Student: What is the target, and where does the binder sit on it?

Tutor: The target is the molybdopterin molybdenumtransferase MoeA from a Planctomycetales bacterium, possibly just one domain of it. The site is a mostly helical surface with a small hydrophobic patch, charged residues around it and a loop alongside.

Student: Here is the target sequence: MTHDQAKRLFRKAVECLVDEGGPVKERLLIAYASQLSRIAPSELPPKMVSGFDGFQVKLGQDEVVGDRGNAAAEIAKMSDAEASDIARAVFAMFCDLHDIE

And here is the starting design, a 93-residue minibinder: VEEILRRLREYFEKVLNGEYSPEIAKKIIDLFRELFKEMGDEEGQELIERFAERYKDMSPEEFRRFVERFAGMVRDADLLLRALRRYLRSEAD

How are variants judged?

Tutor: Every structure and every effect on binding here is computed from a prediction of the interface, not measured. Each variant is built on the best design so far, the incumbent, and compared with it.

Student: What happens with phenylalanine in place of the binder's Ala83?

Tutor: It comes out far behind in the prediction. Ala83, in the binder's fifth helix, rests against the target's Ile30, and with phenylalanine no reliable binding arrangement emerges. Alanine's side chain is only a methyl group, so the ring probably lacks room.

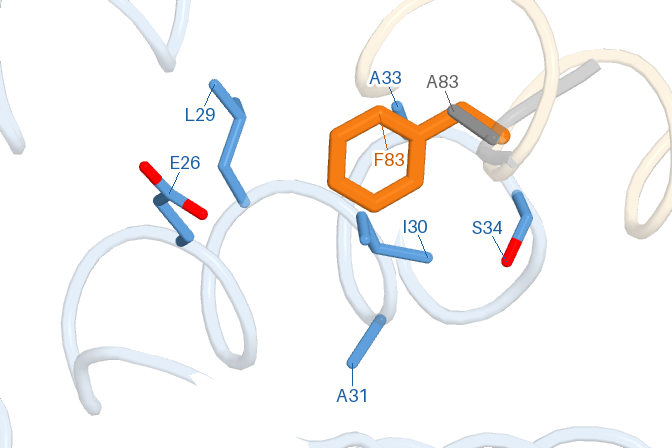
Phenylalanine (orange) in place of Ala83 (gray), overlaid on the incumbent's pose, with target residues including Ile30 and Ala33 in blue. Each close-up shows one of several predicted models, with close polar atoms joined by dashes; the text goes by what most predictions agree on, which may be fewer bonds.

Student: And lysines in place of both Arg82 and Tyr87?

Tutor: That variant scores far below the incumbent. Arg82 forms salt bridges with the target's Glu20 and Glu26 and touches Ile30, while Tyr87, on the same helix, lies against the target's Ser34 and Arg38. The variant cannot be placed with confidence. Lysine lacks both arginine's forked tip and tyrosine's ring, and either loss could matter.

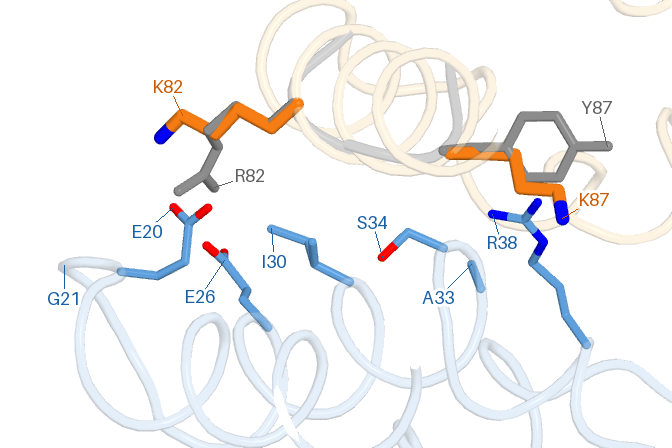
Lysines in place of Arg82 and Tyr87, overlaid near target Glu20, Glu26, Ser34 and Arg38.

Student: What about tyrosine in place of Ala83?

Tutor: It falls far behind in the prediction. Alanine's contact with the target's Ile30 gives way to an uncertain pose. Tyrosine's hydroxyl can form hydrogen bonds, but its ring presumably crowds the site as phenylalanine's would.

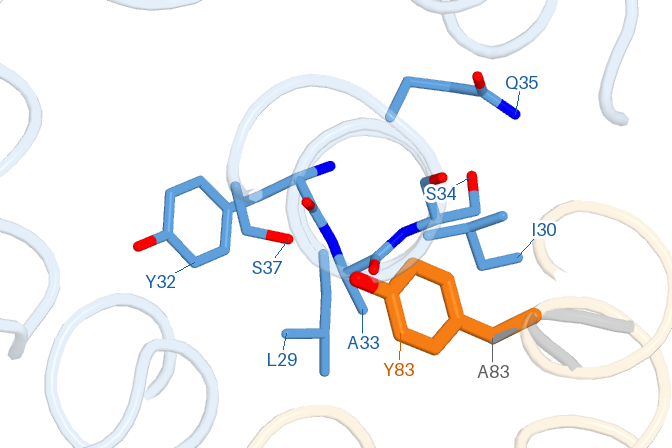
Tyrosine in place of Ala83, overlaid near target Ile30, Ala33 and Ser34.

Student: Tryptophan in place of Arg69, with lysine in place of Met73?

Tutor: Together they score far below the incumbent. Arg69, in the fourth helix, hydrogen-bonds to the target's Ser37 and leans on Arg38, and the loop residue Met73 covers the target's Leu29. No dependable complex is predicted afterwards. Losing the hydrogen bond or putting a charge against leucine could each be responsible.

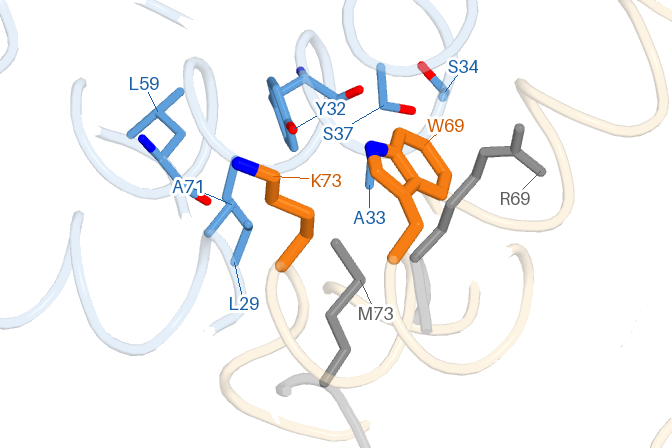
Tryptophan in place of Arg69 and lysine in place of Met73, overlaid near target Leu29 and Ser37.

Student: How does arginine in place of Ala83 fare?

Tutor: It comes out far behind, and the binder has no settled position. Arginine is flexible, but probably too long and too polar for the spot where alanine meets the target's Ile30.

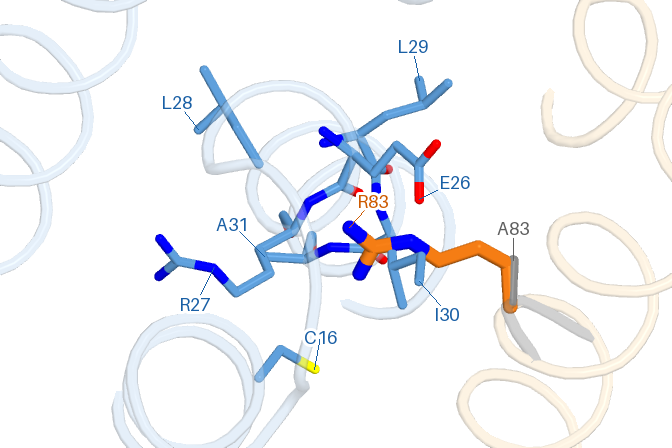
Arginine in place of Ala83, overlaid near target Glu26 and Ile30.

Student: And aspartate in place of Leu16, with tyrosine in place of Ala83?

Tutor: This pair scores far below the incumbent. Leu16, in the first helix, lies against the target's Arg68, and the variant's contacts are too uncertain to read. Tyrosine alone already causes a large drop, so this says little about aspartate.

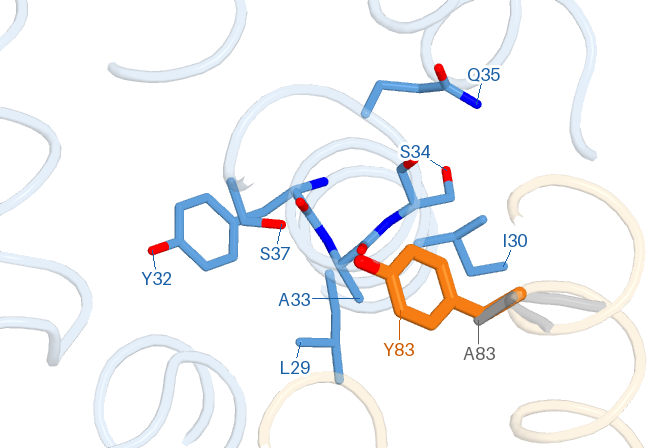
Tyrosine in place of Ala83, overlaid near target Leu29, Ile30 and Ser34.

Student: What does proline in place of Asp78 do?

Tutor: It comes out ahead in the prediction and is carried forward in the new incumbent. Neither residue makes a lasting target contact, but further along the fifth helix, Ser90 gains hydrogen bonds to the target's Arg8 and Arg38. Position 78 is near the start of that helix, where proline's rigid backbone may help set its orientation, though the contacts do not establish this.

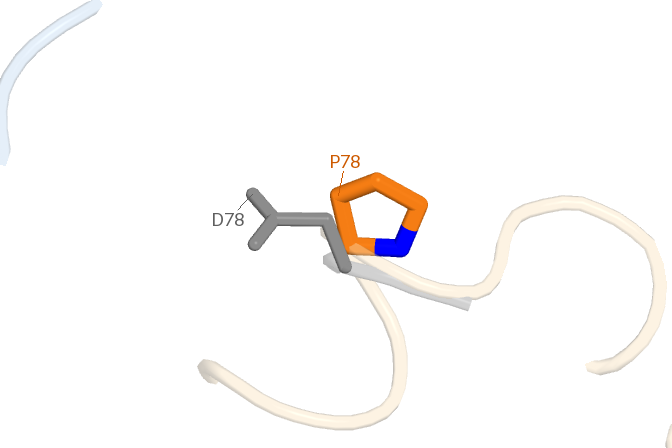
Proline in place of Asp78, with no target residue close enough to draw.

Student: Glutamate in place of Met73, plus methionine in place of Leu79?

Tutor: The variant scores far below the new incumbent. Met73 and Leu79 cover the target's Leu29 and Ile30 respectively, and after the replacements there is no trustworthy pose. A charge on this hydrophobic patch is a plausible cause, but so is the altered shape at 79.

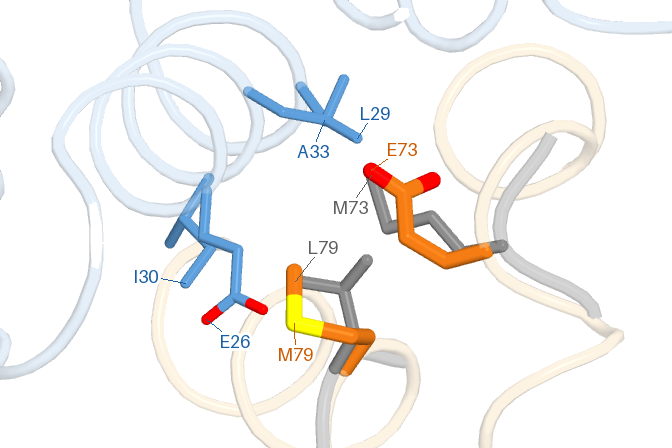
Glutamate in place of Met73 and methionine in place of Leu79, overlaid near target Leu29 and Ile30.

Student: What about glutamine in place of Ala83 and valine in place of Tyr87?

Tutor: They come out far behind, without a reliable complex. Glutamine adds bulk beside the target's Ile30, while valine may be too short to reach its Ser34 and Arg38 as tyrosine does. The effects cannot be separated.

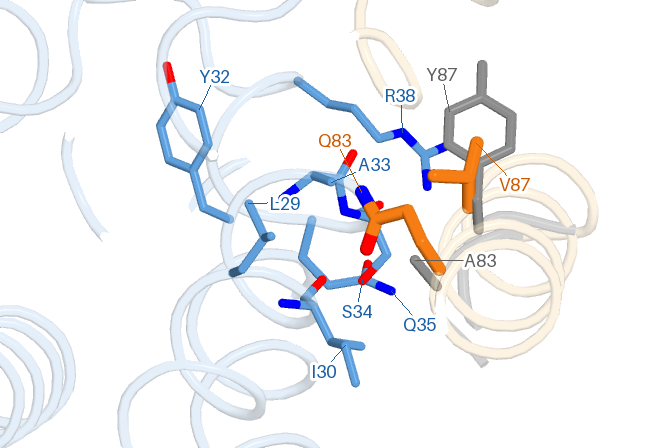
Glutamine in place of Ala83 and valine in place of Tyr87, overlaid near target Ile30, Ser34 and Arg38.

Student: With Pro78 present, how does phenylalanine in place of Ala83 do?

Tutor: Again it scores far below the incumbent, and its placement is uncertain. Proline apparently opens no extra room where alanine meets the target's Ile30.

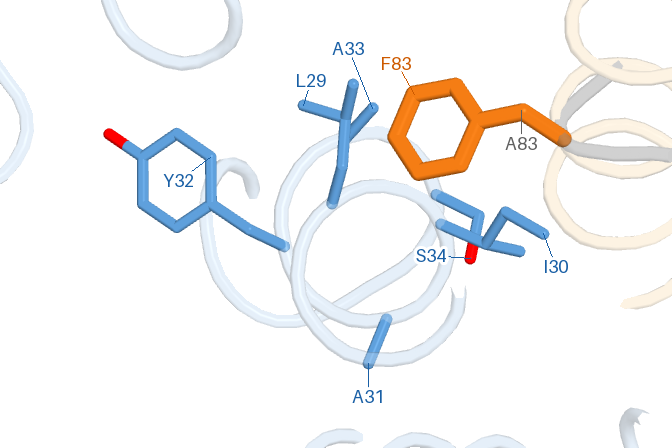
Phenylalanine in place of Ala83, overlaid near target Ile30, Tyr32 and Ala33.

Student: And methionine in place of Ala83, with phenylalanine in place of Tyr87?

Tutor: The prediction puts this far behind, with no clear docking. Phenylalanine keeps the ring that meets the target's Ser34 and Arg38, so I suspect methionine's bulk against Ile30, although neither replacement is isolated.

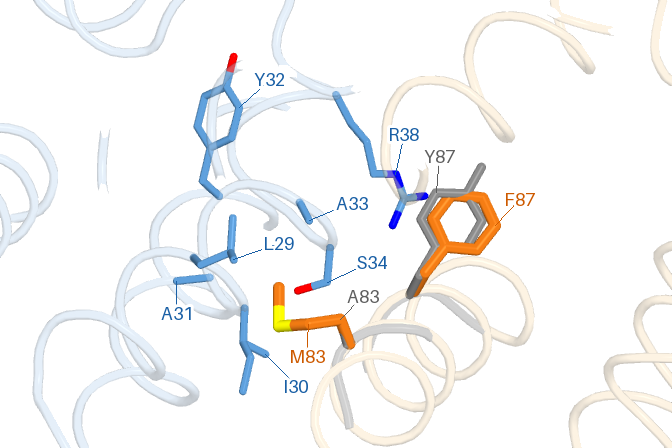
Methionine in place of Ala83 and phenylalanine in place of Tyr87, overlaid near target Ile30, Ser34 and Arg38.

Student: What happens with serines in place of Ala71 and Arg82?

Tutor: That scores below the incumbent. Ala71, in the fourth helix, only grazes the target's Arg68 and Gly69, and serine adds a hydrogen bond to the Gly69 backbone. Ser82 still touches the target's Ile30 but loses the salt bridges to Glu20 and Glu26 and a hydrogen bond to the Gly21 backbone. Elsewhere, Leu79 gains contact with the target's Glu26, while Ser90 loses hydrogen bonds to its Arg8 and Arg38. The losses seem to outweigh the gains.

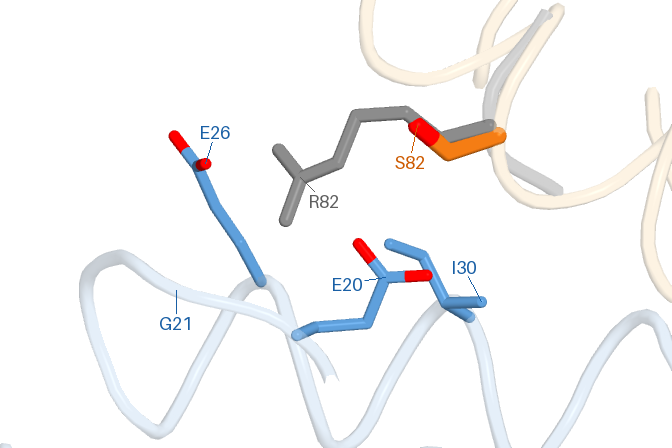
Serine in place of Arg82, with target Glu20, Gly21, Glu26 and Ile30.

Student: Threonine in place of Gly72?

Tutor: It lands far behind in the prediction. This loop glycine just brushes the target's Gly69 and Ala72, yet threonine leaves no convincing pose. The loop may need glycine's backbone freedom, or there may be no space for a branched side chain.

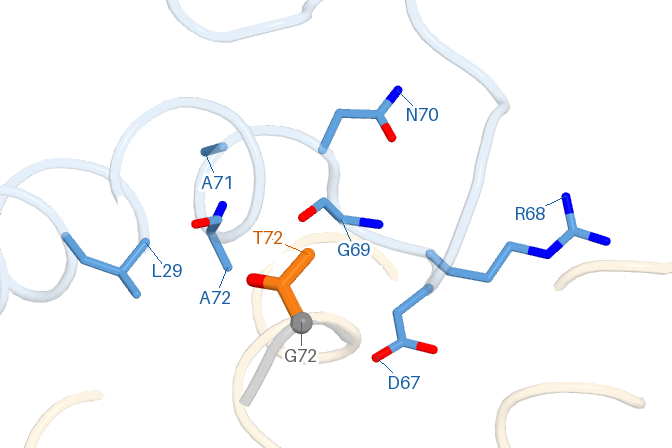
Threonine in place of Gly72, overlaid near target Gly69 and Ala72.

Student: And isoleucine in place of Leu16?

Tutor: It scores about level with the incumbent and is not kept. Leucine rests on the target's Arg68, whereas isoleucine meets Val64, apparently an even trade.

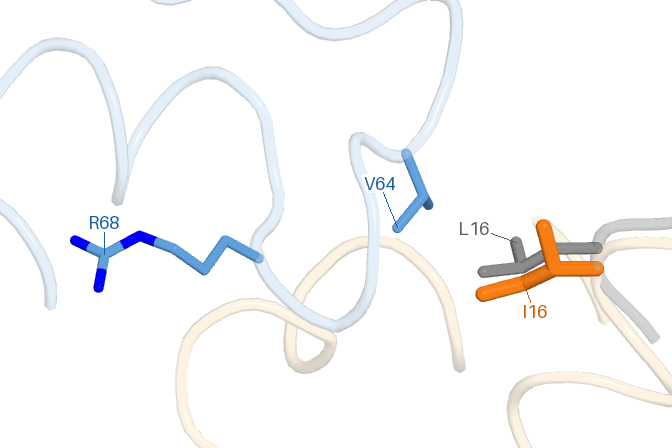
Isoleucine in place of Leu16, with target Val64 and Arg68.

Student: How about phenylalanines in place of both Ala83 and Arg86?

Tutor: They come out far behind. Arg86, in the fifth helix, lies along the target's Cys16 and Glu20, with a salt bridge to Glu20 and a backbone hydrogen bond to Gln35. The variant has no dependable pose, but phenylalanine at 83 does that alone, so the cost at 86 is unknown.

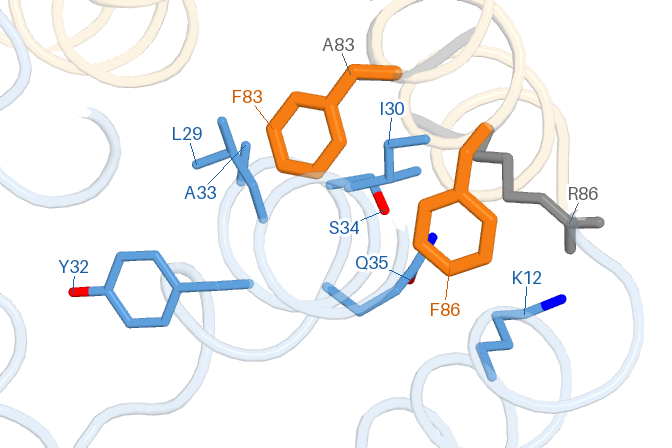
Phenylalanines in place of Ala83 and Arg86, overlaid near target Lys12, Ile30 and Gln35.

Student: Glutamine in place of Arg82, with leucine in place of Arg86?

Tutor: This variant scores far below the incumbent. Gln82 keeps only the contact with the target's Ile30, and Leu86 hardly reaches the surface. Their salt bridges to the target's Glu20 and Glu26 disappear, and Ser90 loses its hold on the target's Arg8 and Lys12. The acidic patch probably needs positive partners.

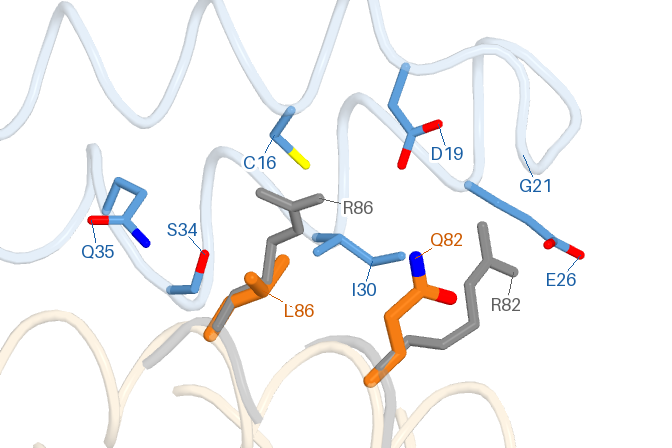
Glutamine in place of Arg82 and leucine in place of Arg86, with target Cys16, Glu26, Ile30 and Gln35.

Student: What about lysine in place of Arg86 and tryptophan in place of Ser90?

Tutor: The pair comes out far behind in the prediction. Lysine preserves arginine's contacts and adds the target's Ile30. Tryptophan spreads over the target's Gln5, Arg8, Leu9 and Arg38, giving up serine's hydrogen bonds to Arg8, Gln35 and Arg38. The binder's Tyr87 gains a backbone hydrogen bond to Arg38, but Asp93 loses its salt bridge to the target's Lys12. Tryptophan looks the likelier cause, though it is not tested alone.

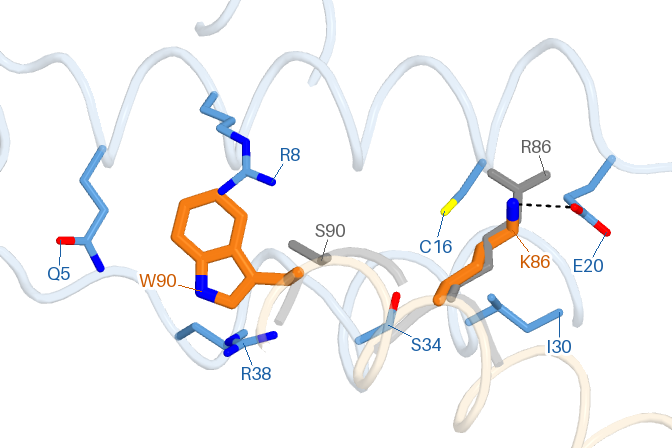
Lysine in place of Arg86 and tryptophan in place of Ser90, with target Arg8, Glu20 and Arg38.

Student: And aspartate in place of Glu13, with lysine in place of Leu16?

Tutor: They come out roughly even, and the incumbent stays. Neither acid at 13 holds a steady target contact here, lysine gives up leucine's contact with the target's Arg68, and Ser90 loses its backbone hydrogen bond to the target's Arg8. These first-helix positions appear fairly tolerant.

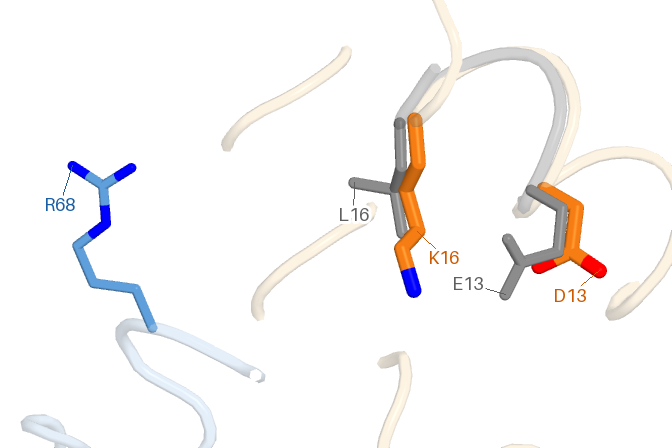
Aspartate in place of Glu13 and lysine in place of Leu16, with target Arg68.

Student: What does glycine in place of Glu68 do, together with valine in place of Glu91?

Tutor: The variant scores above the incumbent, and both replacements are kept. Glu68, in the fourth helix, skims the target's Gly69, and glycine skims Asp67 as well. Val91, in the fifth, gives up glutamate's salt bridge and close contact with the target's Arg38, and Ser90 loses a hydrogen bond to the target's Arg8. These contacts do not explain the gain. Removing negative charge near the target's Asp67 might help, but neither replacement can be credited alone.

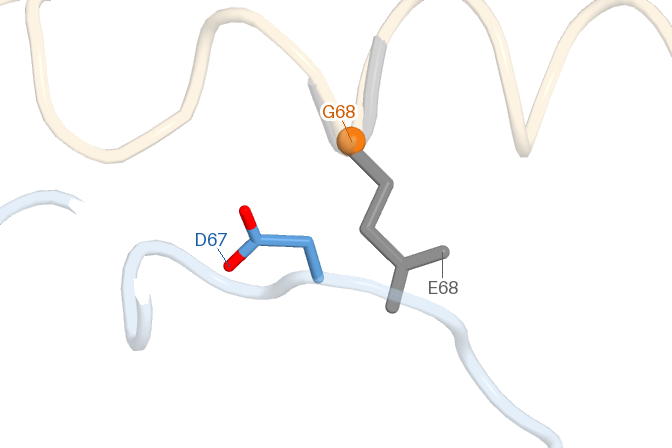
Glycine in place of Glu68, with target Asp67.

Student: Which design is best overall?

Tutor: The one carrying Gly68, Pro78 and Val91. It comes out far ahead of the start, with a confidently predicted interface. Its sequence is: VEEILRRLREYFEKVLNGEYSPEIAKKIIDLFRELFKEMGDEEGQELIERFAERYKDMSPEEFRRFVGRFAGMVRDAPLLLRALRRYLRSVAD

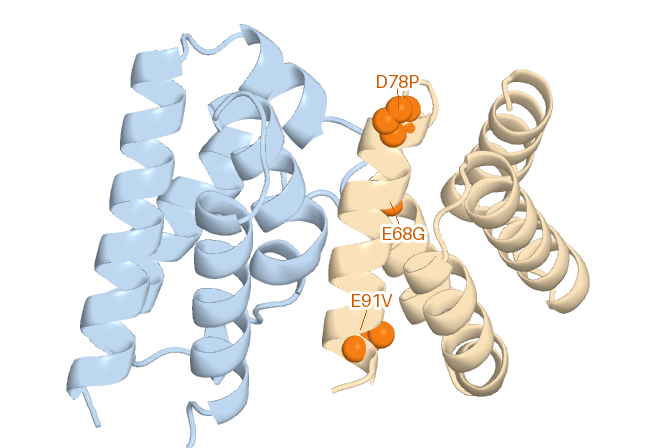
The final complex, with the target pale blue, the binder pale orange and side chains that differ from the start as orange spheres.

Student: So what does this target want from a binder?

Tutor: The predictions favor a helix lying close against the target's Ile30, with hydrophobic Leu79 and tiny Ala83 facing it and Met73 covering the neighboring Leu29. They favor positive side chains at binder positions 82 and 86 for the acidic patch formed by the target's Glu20 and Glu26. The best design also retains Tyr87 against the target's Ser34 and Arg38, small polar Ser90 bonding to its Arg8, Gln35 and Arg38, and Arg69 reaching its Ser37. Apart from Ala83, these preferences are inferred from paired replacements.

Outside that core, the predictions favor proline at 78 and the combination of Gly68 and Val91, and tolerate some change at 13 and 16. They argue against enlarging Ala83, putting threonine at Gly72, or stripping the positive charge that faces the acidic patch.